Mutating a nanobody against 5-formyltetrahydrofolate cyclo-ligase

The target was 5-formyltetrahydrofolate cyclo-ligase from Desulfonatronum.

Target sequence: MDKAALRRGLRVRREASAAAPAVHELIHHQVRGLPEWARILGGSRTVLVYLPLPGEVDTWPLIRELWGRGARTLAPCCCPERSGEMDFLEFQSADELVPGRYDILEPDRQICRLCAPRDADAVLVPALAFDRDGYRLGFGGGYYDRLLSRLDPHILAIGLTFHDTLLDRLPREAHDQPVRVVCTERETIRPQR

Starting nanobody, numbered sequentially along the chain: QVKLQESGGGLVQPGGSLRLSCASSVPISRFDINGWYRQAPGKQRELVAGISSEGFTVYADSVKGRFTISRDDAKNTVFLQMNSLTTEDTAVYYCNANGYVGRIITRYWGQGTQVTVSS

In silico complex, binder last:
């Protein structure tokens, strides 16, 4: 099965979970159970977040919690000059978001500060699927593969996916980097590899 | 312009069966996912079943074992076979098609067809 067919199957598998608010709440509970998350909330920390699209794990409750505890959040913004690249901008409220490319919300470049992603203490990582070794199948653009390759290997990379899109093993390439933690609505996985 | 048209709804007794059809004005092979949602009065629209172009399927827990989604690409039609119906299945059923460009979903919806399960 090629990756395109695998992605289509996984998109179908996640539809029921993505539509259920209780599933997202259970995922948030798993994240809040991480000792590393408690340390982020206890200090002035910086977290790279993604702004969720339909079908993705909803990060908004986690983002609001980070703000309530004084953490900084950086969100991706499409680079207008280079296809396939992301800038990260600090934002402090939903009011600072504007429609960007393809009407996807992104931080307003006129009011939000451009920040280097390596300043972050943690990153929330979306994917279409994760496996139990912490590898992911993305959406085909390579954005998070490039991001993770440039970050400190010790950064707390937290993968968010649904139980139905957590697989035993995904196809992988030699230079793929796994995330350190994967959270689903049923479990938290800390891969040993 | 993509148009989706549902048919096959109606009134049925508990324990009965219905087959819903969704005709597409364009080849259904253009979409990544075709599916069915339903909405009962006062409730949010919920997924019933989905099918990929490769035939991979998903079902809501409430319909597993009773409902079967299928597709006929030559006829540009997606079907939902509904067996062992209960009053809890009463809803407007909507045909749905999704296309993906990376993370972006474009969703297309039919007008809906009423299914009523009643004595």
């Amino acid at each position: 099965m090629d990756k395109a067919a695998l992605r289509r199957g996984l998109r179908v598998r996640r539809e029921a979970s993505a539509a259920a608010p209780a599933v997202h709440e259970l995922i948030h509970h798993q994240v809040r159970g991480l000792p590393e998350w408690a340390r982020i909330l206890g200090g002035s920390r910086t977290v790279l977040v993604y702004l969720p699209l339909p079908g993705e794990v909803d990060t908004w409750p986690l983002i609001r919690e980070l703000w309530g505890r004084g953490a900084r959040t950086l969100a991706p913004c499409c680079c207008p000059e280079r296809s396939g690249e992301m800038d990260f901008l600090e934002f402090q409220s939903a009011d600072e978001l504007v429609p960007g490319r393809y009407d996807i919300l992104e931080p307003d470049r006129q009011i939000c500060r451009l920040c280097a992603p390596r300043d972050a203490d943690a990153v929330l990582v979306p994917a279409l699927a994760f496996d139990r070794d912490g590898y992911r199948l993305g959406f085909g653009g390579g954005y998070y593969d490039r991001l993770l390759s440039r970050l400190d290997p010790h950064i707390l990379a937290i993968g968010l996916t649904f139980h139905d899109t957590l697989l035993d093993r995904l196809p992988r390439e030699a230079h793929d980097q796994p995330v350190r933690v994967v959270c689903t609505e049923r479990e938290t996985i800390r891969p040993q590899r | 312009q993509v148009k989706l048209q549902e048919s096959g709804g109606g009134l049925v007794q508990p324990g009965g069966s219905l087959r819903l059809s969704c005709a597409s004005s364009v080849p259904i092979s253009r979409f990544d996912i075709n599916g069915w949602y339903r909405q009962a009065p006062g409730k949010q629209r919920e997924l019933v079943a989905g099918i990929s172009s490769e035939g991979f399927t998903v079902y809501a827990d409430s319909v597993k074992g009773r409902f079967t989604i299928s597709r006929d690409d030559a006829k540009n039609t997606v079907f939902l076979q509904m067996n062992s119906l209960t009053t809890e299945d009463t809803a407007v059923y909507y045909c749905n098609a999704n296309g993906y460009v990376g993370r972006i979903i474009t969703r297309y919806w039919g007008q809906g067809t009423q299914v009523t399960v009643s004595s």

All structures and effects on binding here were computed predictions, and none was measured.

Round 1 introduced S53L and N98K, and the resulting binder was probably stronger than the starting design, according to the prediction. In CDR3, Asn98 had hydrogen-bonded to the target's Glu15, whereas Lys98 formed a salt bridge with it as the binder's Arg107 lost its own. In CDR2, Leu53 replaced serine's hydrogen bond to the target's Arg8 with packing, and the binder's Asp32 gained a salt bridge to that arginine. Either mutation could have helped, and both went into the new reference.

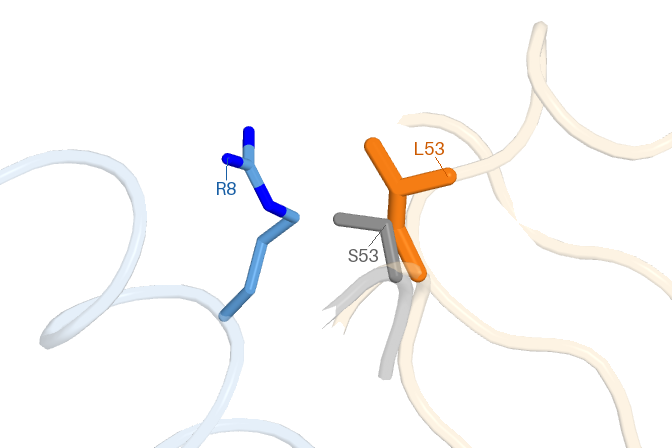
S53L beside the target's Arg8, with the old side chain in gray, the new one in orange and target residues in blue. Throughout, dashed lines are the polar contacts of just the one model drawn; only those that persist from model to model count as bonds in the text.

In round 2, E54Q and I105Y were predicted to hinder binding severely. Glu54 in CDR2 had rested against the target's Ala5 and formed a salt bridge with Arg8, while Ile105 in CDR3 had touched the target's Pro54. The variant could not be placed reliably. Neutral glutamine cannot preserve a charge pair, and tyrosine may have been too bulky, but the effects were not separated.

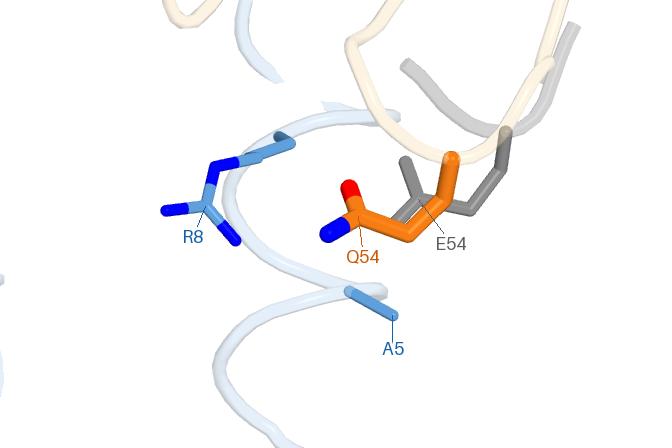
E54Q with the target's Ala5 and Arg8.

For round 3, modeling suggested that D32H and Y100L greatly loosened binding relative to the reference. Asp32 in CDR1 had paired with the target's Arg8, and Tyr100 in CDR3 had lain against Arg11. No dependable pose emerged. Losing either the negative charge or the aromatic ring, which suits arginine's flat end, could have been responsible.

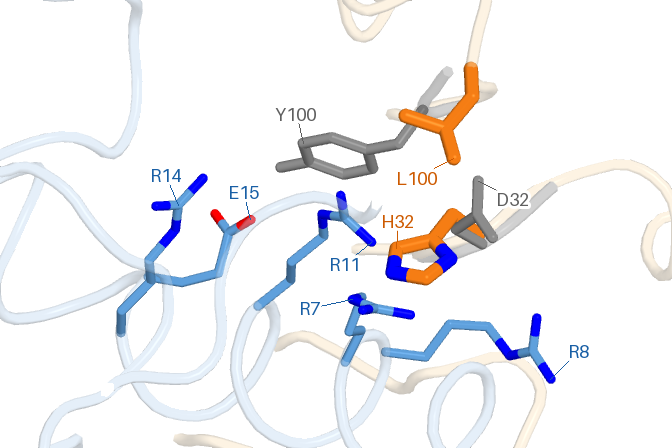
Y100L and D32H laid onto the earlier design's pose, with the target's Arg7, Arg8, Arg11, Arg14 and Glu15.

After I33V in round 4, the binder was expected to bind much as before. Ile33 in CDR1 had reached the target's Arg11 and Val12, and the shorter valine kept only Val12. The extra reach apparently mattered little, and the reference retained isoleucine.

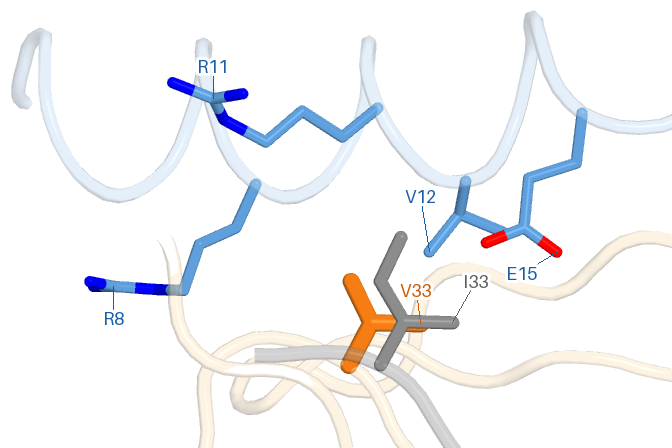
I33V with the target's Arg8, Arg11, Val12 and Glu15.

Carrying V58D and K98Y in round 5, the binder was predicted to be far weaker than the reference. Val58 in CDR2 had sat against the target's Val12, and Lys98 had paired with Glu15. The variant's position on the target was uncertain. It put a charge at a hydrophobic contact and removed one from a salt bridge, both plausible liabilities.

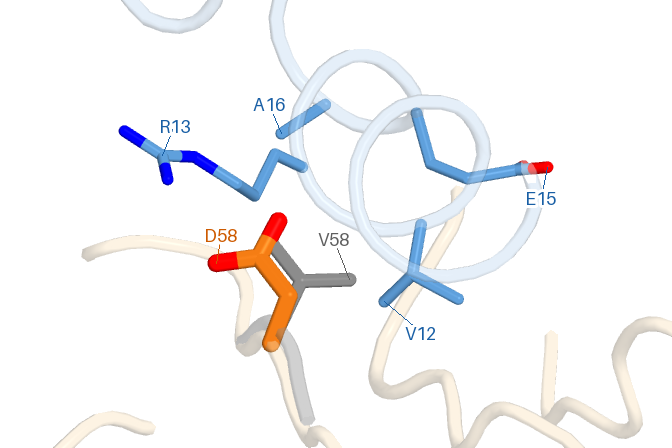
V58D laid onto the earlier design's pose, with the target's Val12, Arg13, Glu15 and Ala16.

In round 6, S52Y and Y100Q were expected to hinder binding badly. Ser52 in CDR2 had nestled against the target's Arg8, and Tyr100 against Arg11, but the variant found no convincing fit. A large ring may have crowded the serine's site, or glutamine may have offered Arg11 too little surface.

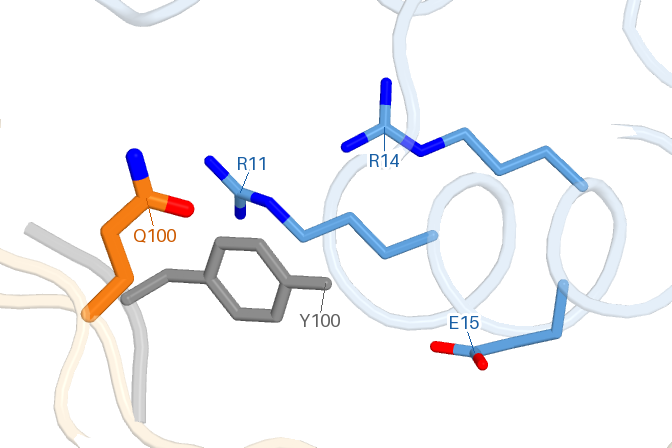
Y100Q laid onto the earlier design's pose, with the target's Arg11, Arg14 and Glu15.

The round 7 model suggested that G102T loosened binding sharply. Gly102 in CDR3 had hydrogen-bonded through its backbone to the target's Arg11, and with threonine there was no trustworthy pose. Glycine needs little room and permits backbone angles that other residues resist, so a branched side chain may have disturbed the loop.

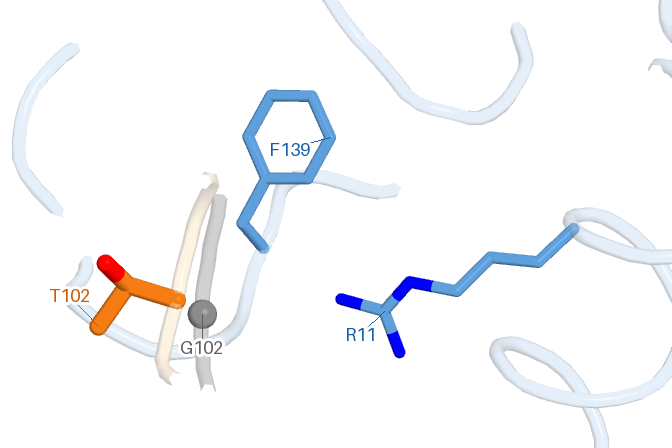
G102T with the target's Arg11 and Phe139.

After I33F and Y100E in round 8, the binder was predicted to bind far more loosely. Ile33 had fitted against the target's Arg11 and Val12, and Tyr100 against Arg11. Although glutamate could in principle pair with that arginine, the complex was poorly defined. Phenylalanine may have overfilled a site suited to isoleucine or valine, or the tyrosine ring may have been missed.

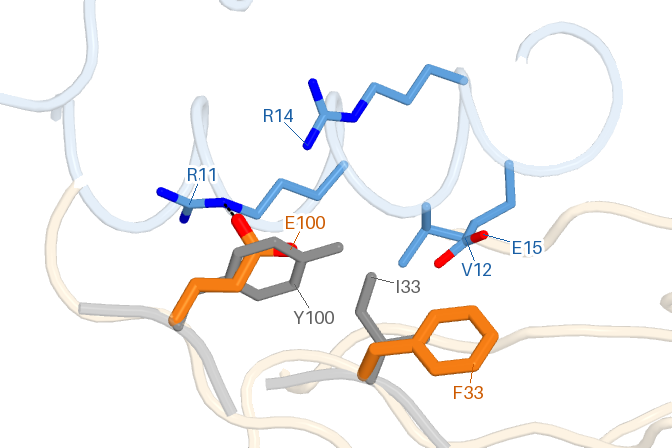
I33F and Y100E with the target's Arg11, Val12, Arg14 and Glu15.

With Y100D and R103V in round 9, the binder was computed to be much weaker than the reference. Arg103 in CDR3 had reached into the target's loops, hydrogen-bonding to the backbone of Leu51, lying against Leu53 and Phe139, and forming a salt bridge with Glu56. The variant had no reliable placement. Valine lacks the length and charge for that role, though Tyr100's ring was also removed from Arg11.

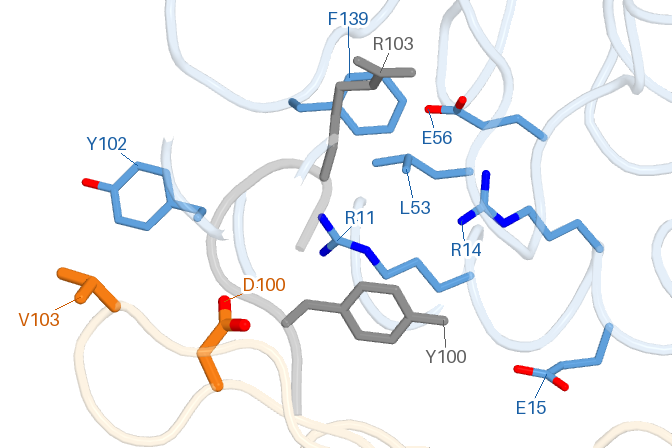
R103V and Y100D laid onto the earlier design's pose, with the target's Arg11, Arg14, Glu15, Leu53, Glu56, Tyr102 and Phe139.

In round 10, G102V was predicted to hinder binding, though less severely than threonine had. The pose was again uncertain, so glycine's backbone hydrogen bond to the target's Arg11 could not be confirmed. Valine and threonine have similar shapes but different polarity, which pointed to a problem of space or backbone geometry.

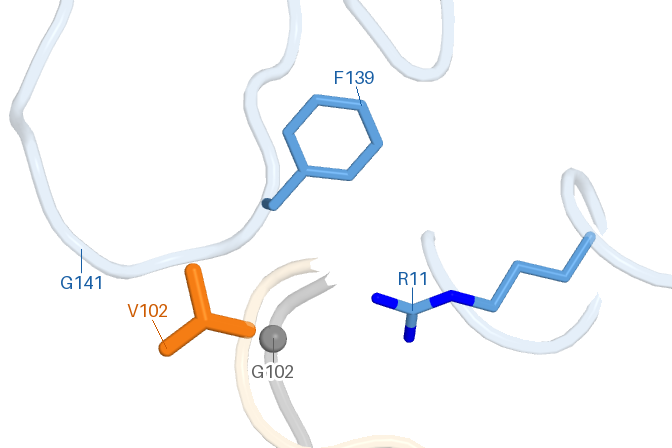
G102V with the target's Arg11, Phe139 and Gly141.

For round 11, modeling suggested that Y100N and R103K greatly loosened binding. No credible arrangement replaced Tyr100's contact with the target's Arg11 or Arg103's network around Glu56. Lysine kept the positive charge but lacked arginine's broad hydrogen-bonding end. That may have mattered, although the simultaneous loss of tyrosine left the cause open.

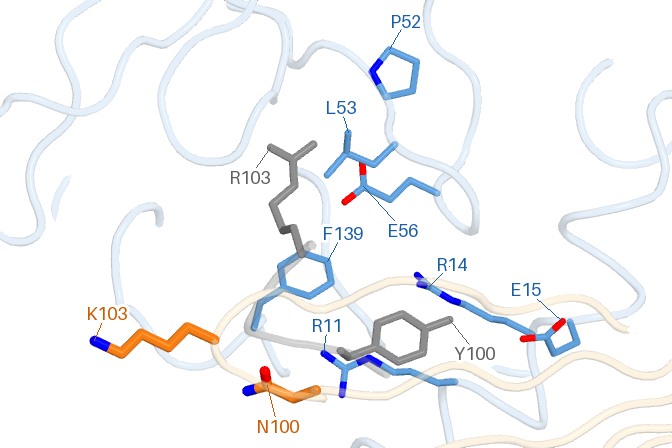
R103K and Y100N laid onto the earlier design's pose, with the target's Arg11, Arg14, Glu15, Pro52, Leu53, Glu56 and Phe139.

After G102L in round 12, the binder was expected to bind more loosely than the reference. Leucine preserved the backbone hydrogen bond to the target's Arg11 and added a contact with Gly140, so the contacts did not explain the decline. Taken with threonine and valine, it suggested that the loop was most comfortable without a side chain here.

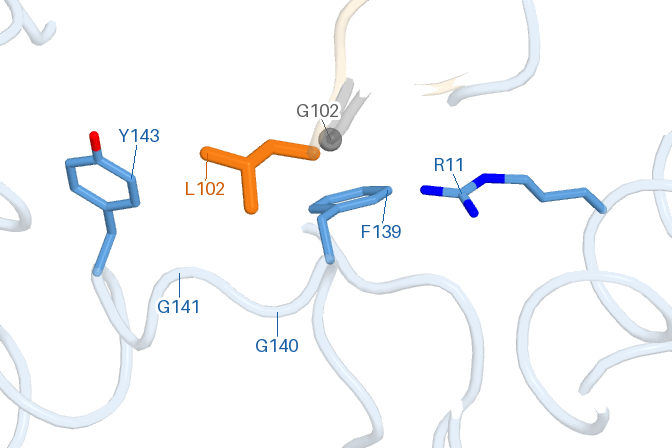
G102L with the target's Arg11, Phe139, Gly140, Gly141 and Tyr143.

Carrying E54L and V58Y in round 13, the binder was modeled as far weaker than the reference. Glu54 had contacted the target's Ala5 and Arg8, and Val58 had met Val12, but the variant could not be positioned with confidence. Leucine removed the charge facing Arg8, as glutamine had earlier, while tyrosine may have crowded the contact with Val12.

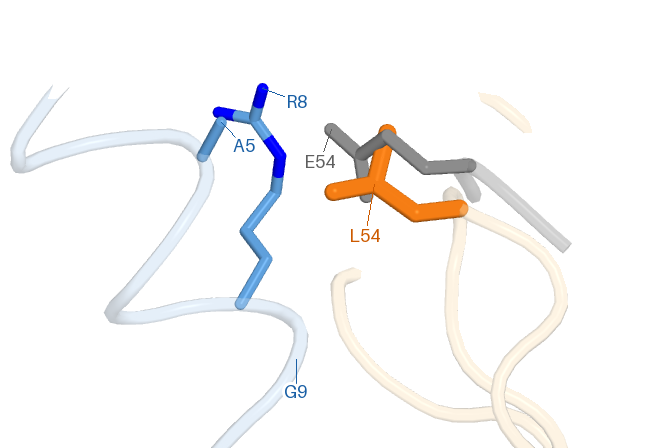
E54L with the target's Ala5, Arg8 and Gly9.

In round 14, I105Q was predicted to help binding greatly. Ile105 had leaned on the target's Pro54, whereas glutamine only grazed Pro54 and Glu15. The binder's Lys98 gained packing against Glu15, and Asp32 lost its salt bridge with Arg8. A polar residue may have suited this edge of the interface better, but the contacts did not account for so large a gain. This variant became the reference.

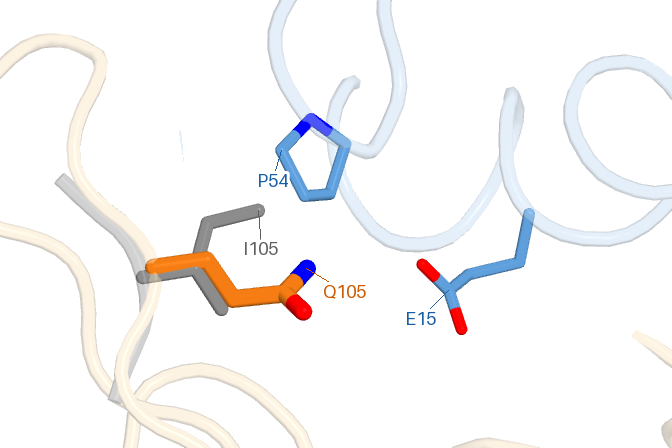
I105Q with the target's Glu15 and Pro54.

The modeled complex in round 15 suggested that I51V and R107Y loosened binding relative to the new reference. At position 51 in CDR2, both isoleucine and valine merely brushed the target's Val12, and neither residue at 107 in CDR3 held a lasting contact. The binder's Ser52 gained a contact with Val12. Nothing here explained the decline, which may have arisen indirectly through loop support or charge.

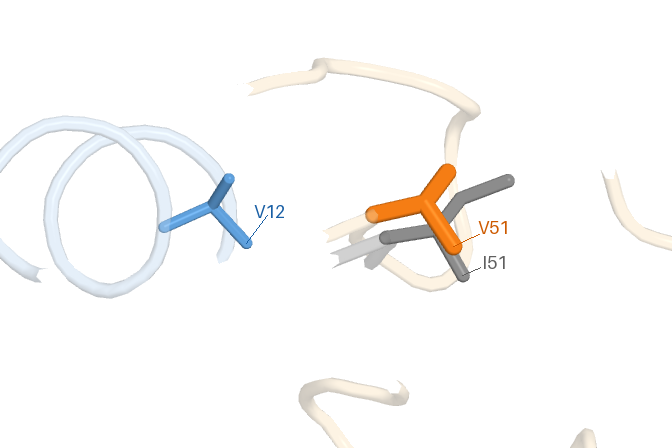
I51V with the target's Val12.

After F56V and G99T in round 16, the binder was predicted to bind more tightly. In the reference, Phe56 in CDR2 had touched the target's Met1 and Gly9, while Val56 settled along the helix at Gly9, Val12 and Arg13. Position 99 in CDR3 had no persistent target contact before or after. The binder's Glu54 and Lys98 lost packing against Arg8 and Glu15, respectively. Valine may have fitted the helix more neatly, or threonine may have steadied the loop. Both were carried into the reference.

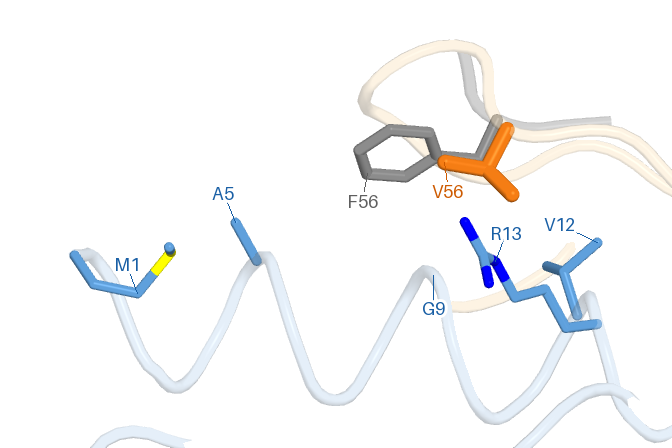
F56V with the target's Met1, Ala5, Gly9, Val12 and Arg13.

With V58M and Y100D in round 17, the binder was expected to be much weaker than the reference. Met58 kept valine's contact with the target's Val12 and extended to Ala16, and Asp100 stayed against Arg11 and added a salt bridge. The binder's Asp32 regained its salt bridge with Arg8, while Ile33 lost contact with Glu15. The added contacts evidently brought no net benefit. Aspartate may have been a poor substitute for the ring, but methionine could also have been responsible.

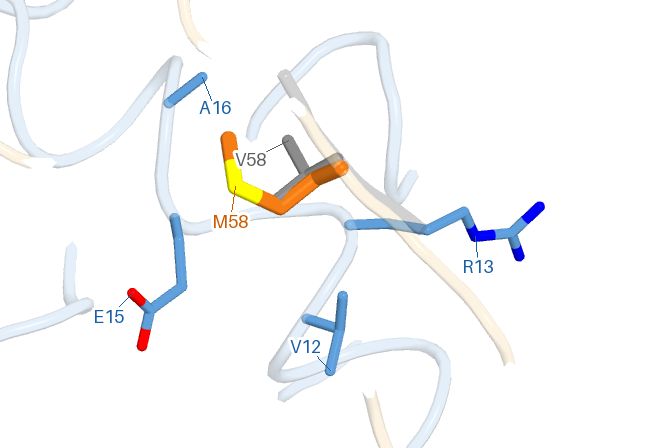
V58M with the target's Val12, Arg13, Glu15 and Ala16.

In round 18, S52D was predicted to hinder binding severely. Ser52 had sat against the target's Arg8, but aspartate lay against hydrophobic Val12 instead of pairing with the arginine. The binder's Asp32 and Leu53 lost their packing on Arg8, and Glu54 lost Ala5, although Lys98 regained packing against Glu15. A charge in this confined spot probably unsettled the neighboring loops.

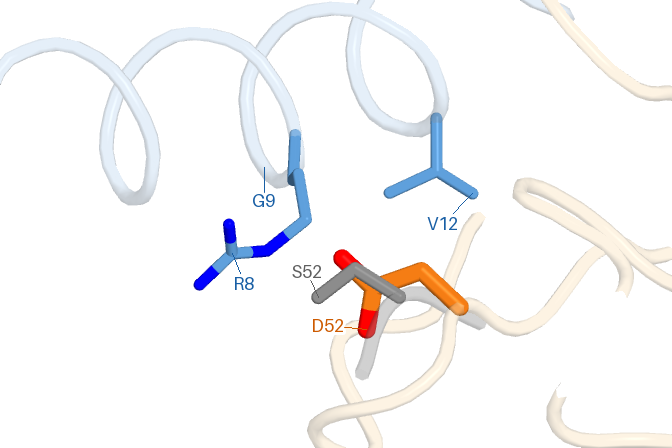
S52D with the target's Arg8, Gly9 and Val12.

The best design overall came from round 16 and carried S53L, F56V, N98K, G99T and I105Q. It had a confidently modeled interface and was predicted to bind far better than the starting nanobody.

Final sequence: QVKLQESGGGLVQPGGSLRLSCASSVPISRFDINGWYRQAPGKQRELVAGISLEGVTVYADSVKGRFTISRDDAKNTVFLQMNSLTTEDTAVYYCNAKTYVGRIQTRYWGQGTQVTVSS

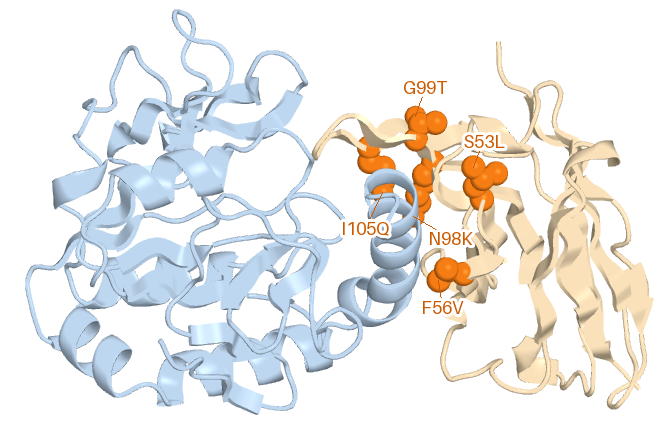
The whole final complex, with the target in pale blue, the binder in pale orange and side chains that differ from the start as orange spheres.

The predictions favored a binder that covered the target's helix from Ala5 to Ala16 and reached the neighboring loops with CDR3. Around the target's Arg8, they favored a small, uncharged Ser52, with Asp32 and Leu53 packing and Glu54 supplying a salt bridge. The target's Val12 suited modest aliphatic side chains, namely isoleucine or valine at binder position 33 and valine at 56 and 58. The target's Glu15 was met by a positive Lys98 and a hydrogen bond from framework Tyr37, with framework Leu47 against Glu15 and Ala16.

In CDR3, the predictions favored aromatic Tyr100 and the backbone of Gly102 against the target's Arg11. The binder's long, positive Arg103 reached Glu56, and its hydrophobic Ile104 lay against the target's Tyr102 and Ile104. At the margin, position 105 did better with polar glutamine than with isoleucine.

The clearest things to avoid were a side chain at binder position 102 and aspartate at 52. Replacing Glu54, Val58, Tyr100 or Arg103, or placing a ring at 33 or 52, was also disfavored, though only ever alongside another mutation. Extra contacts, even salt bridges, did not by themselves improve predicted binding.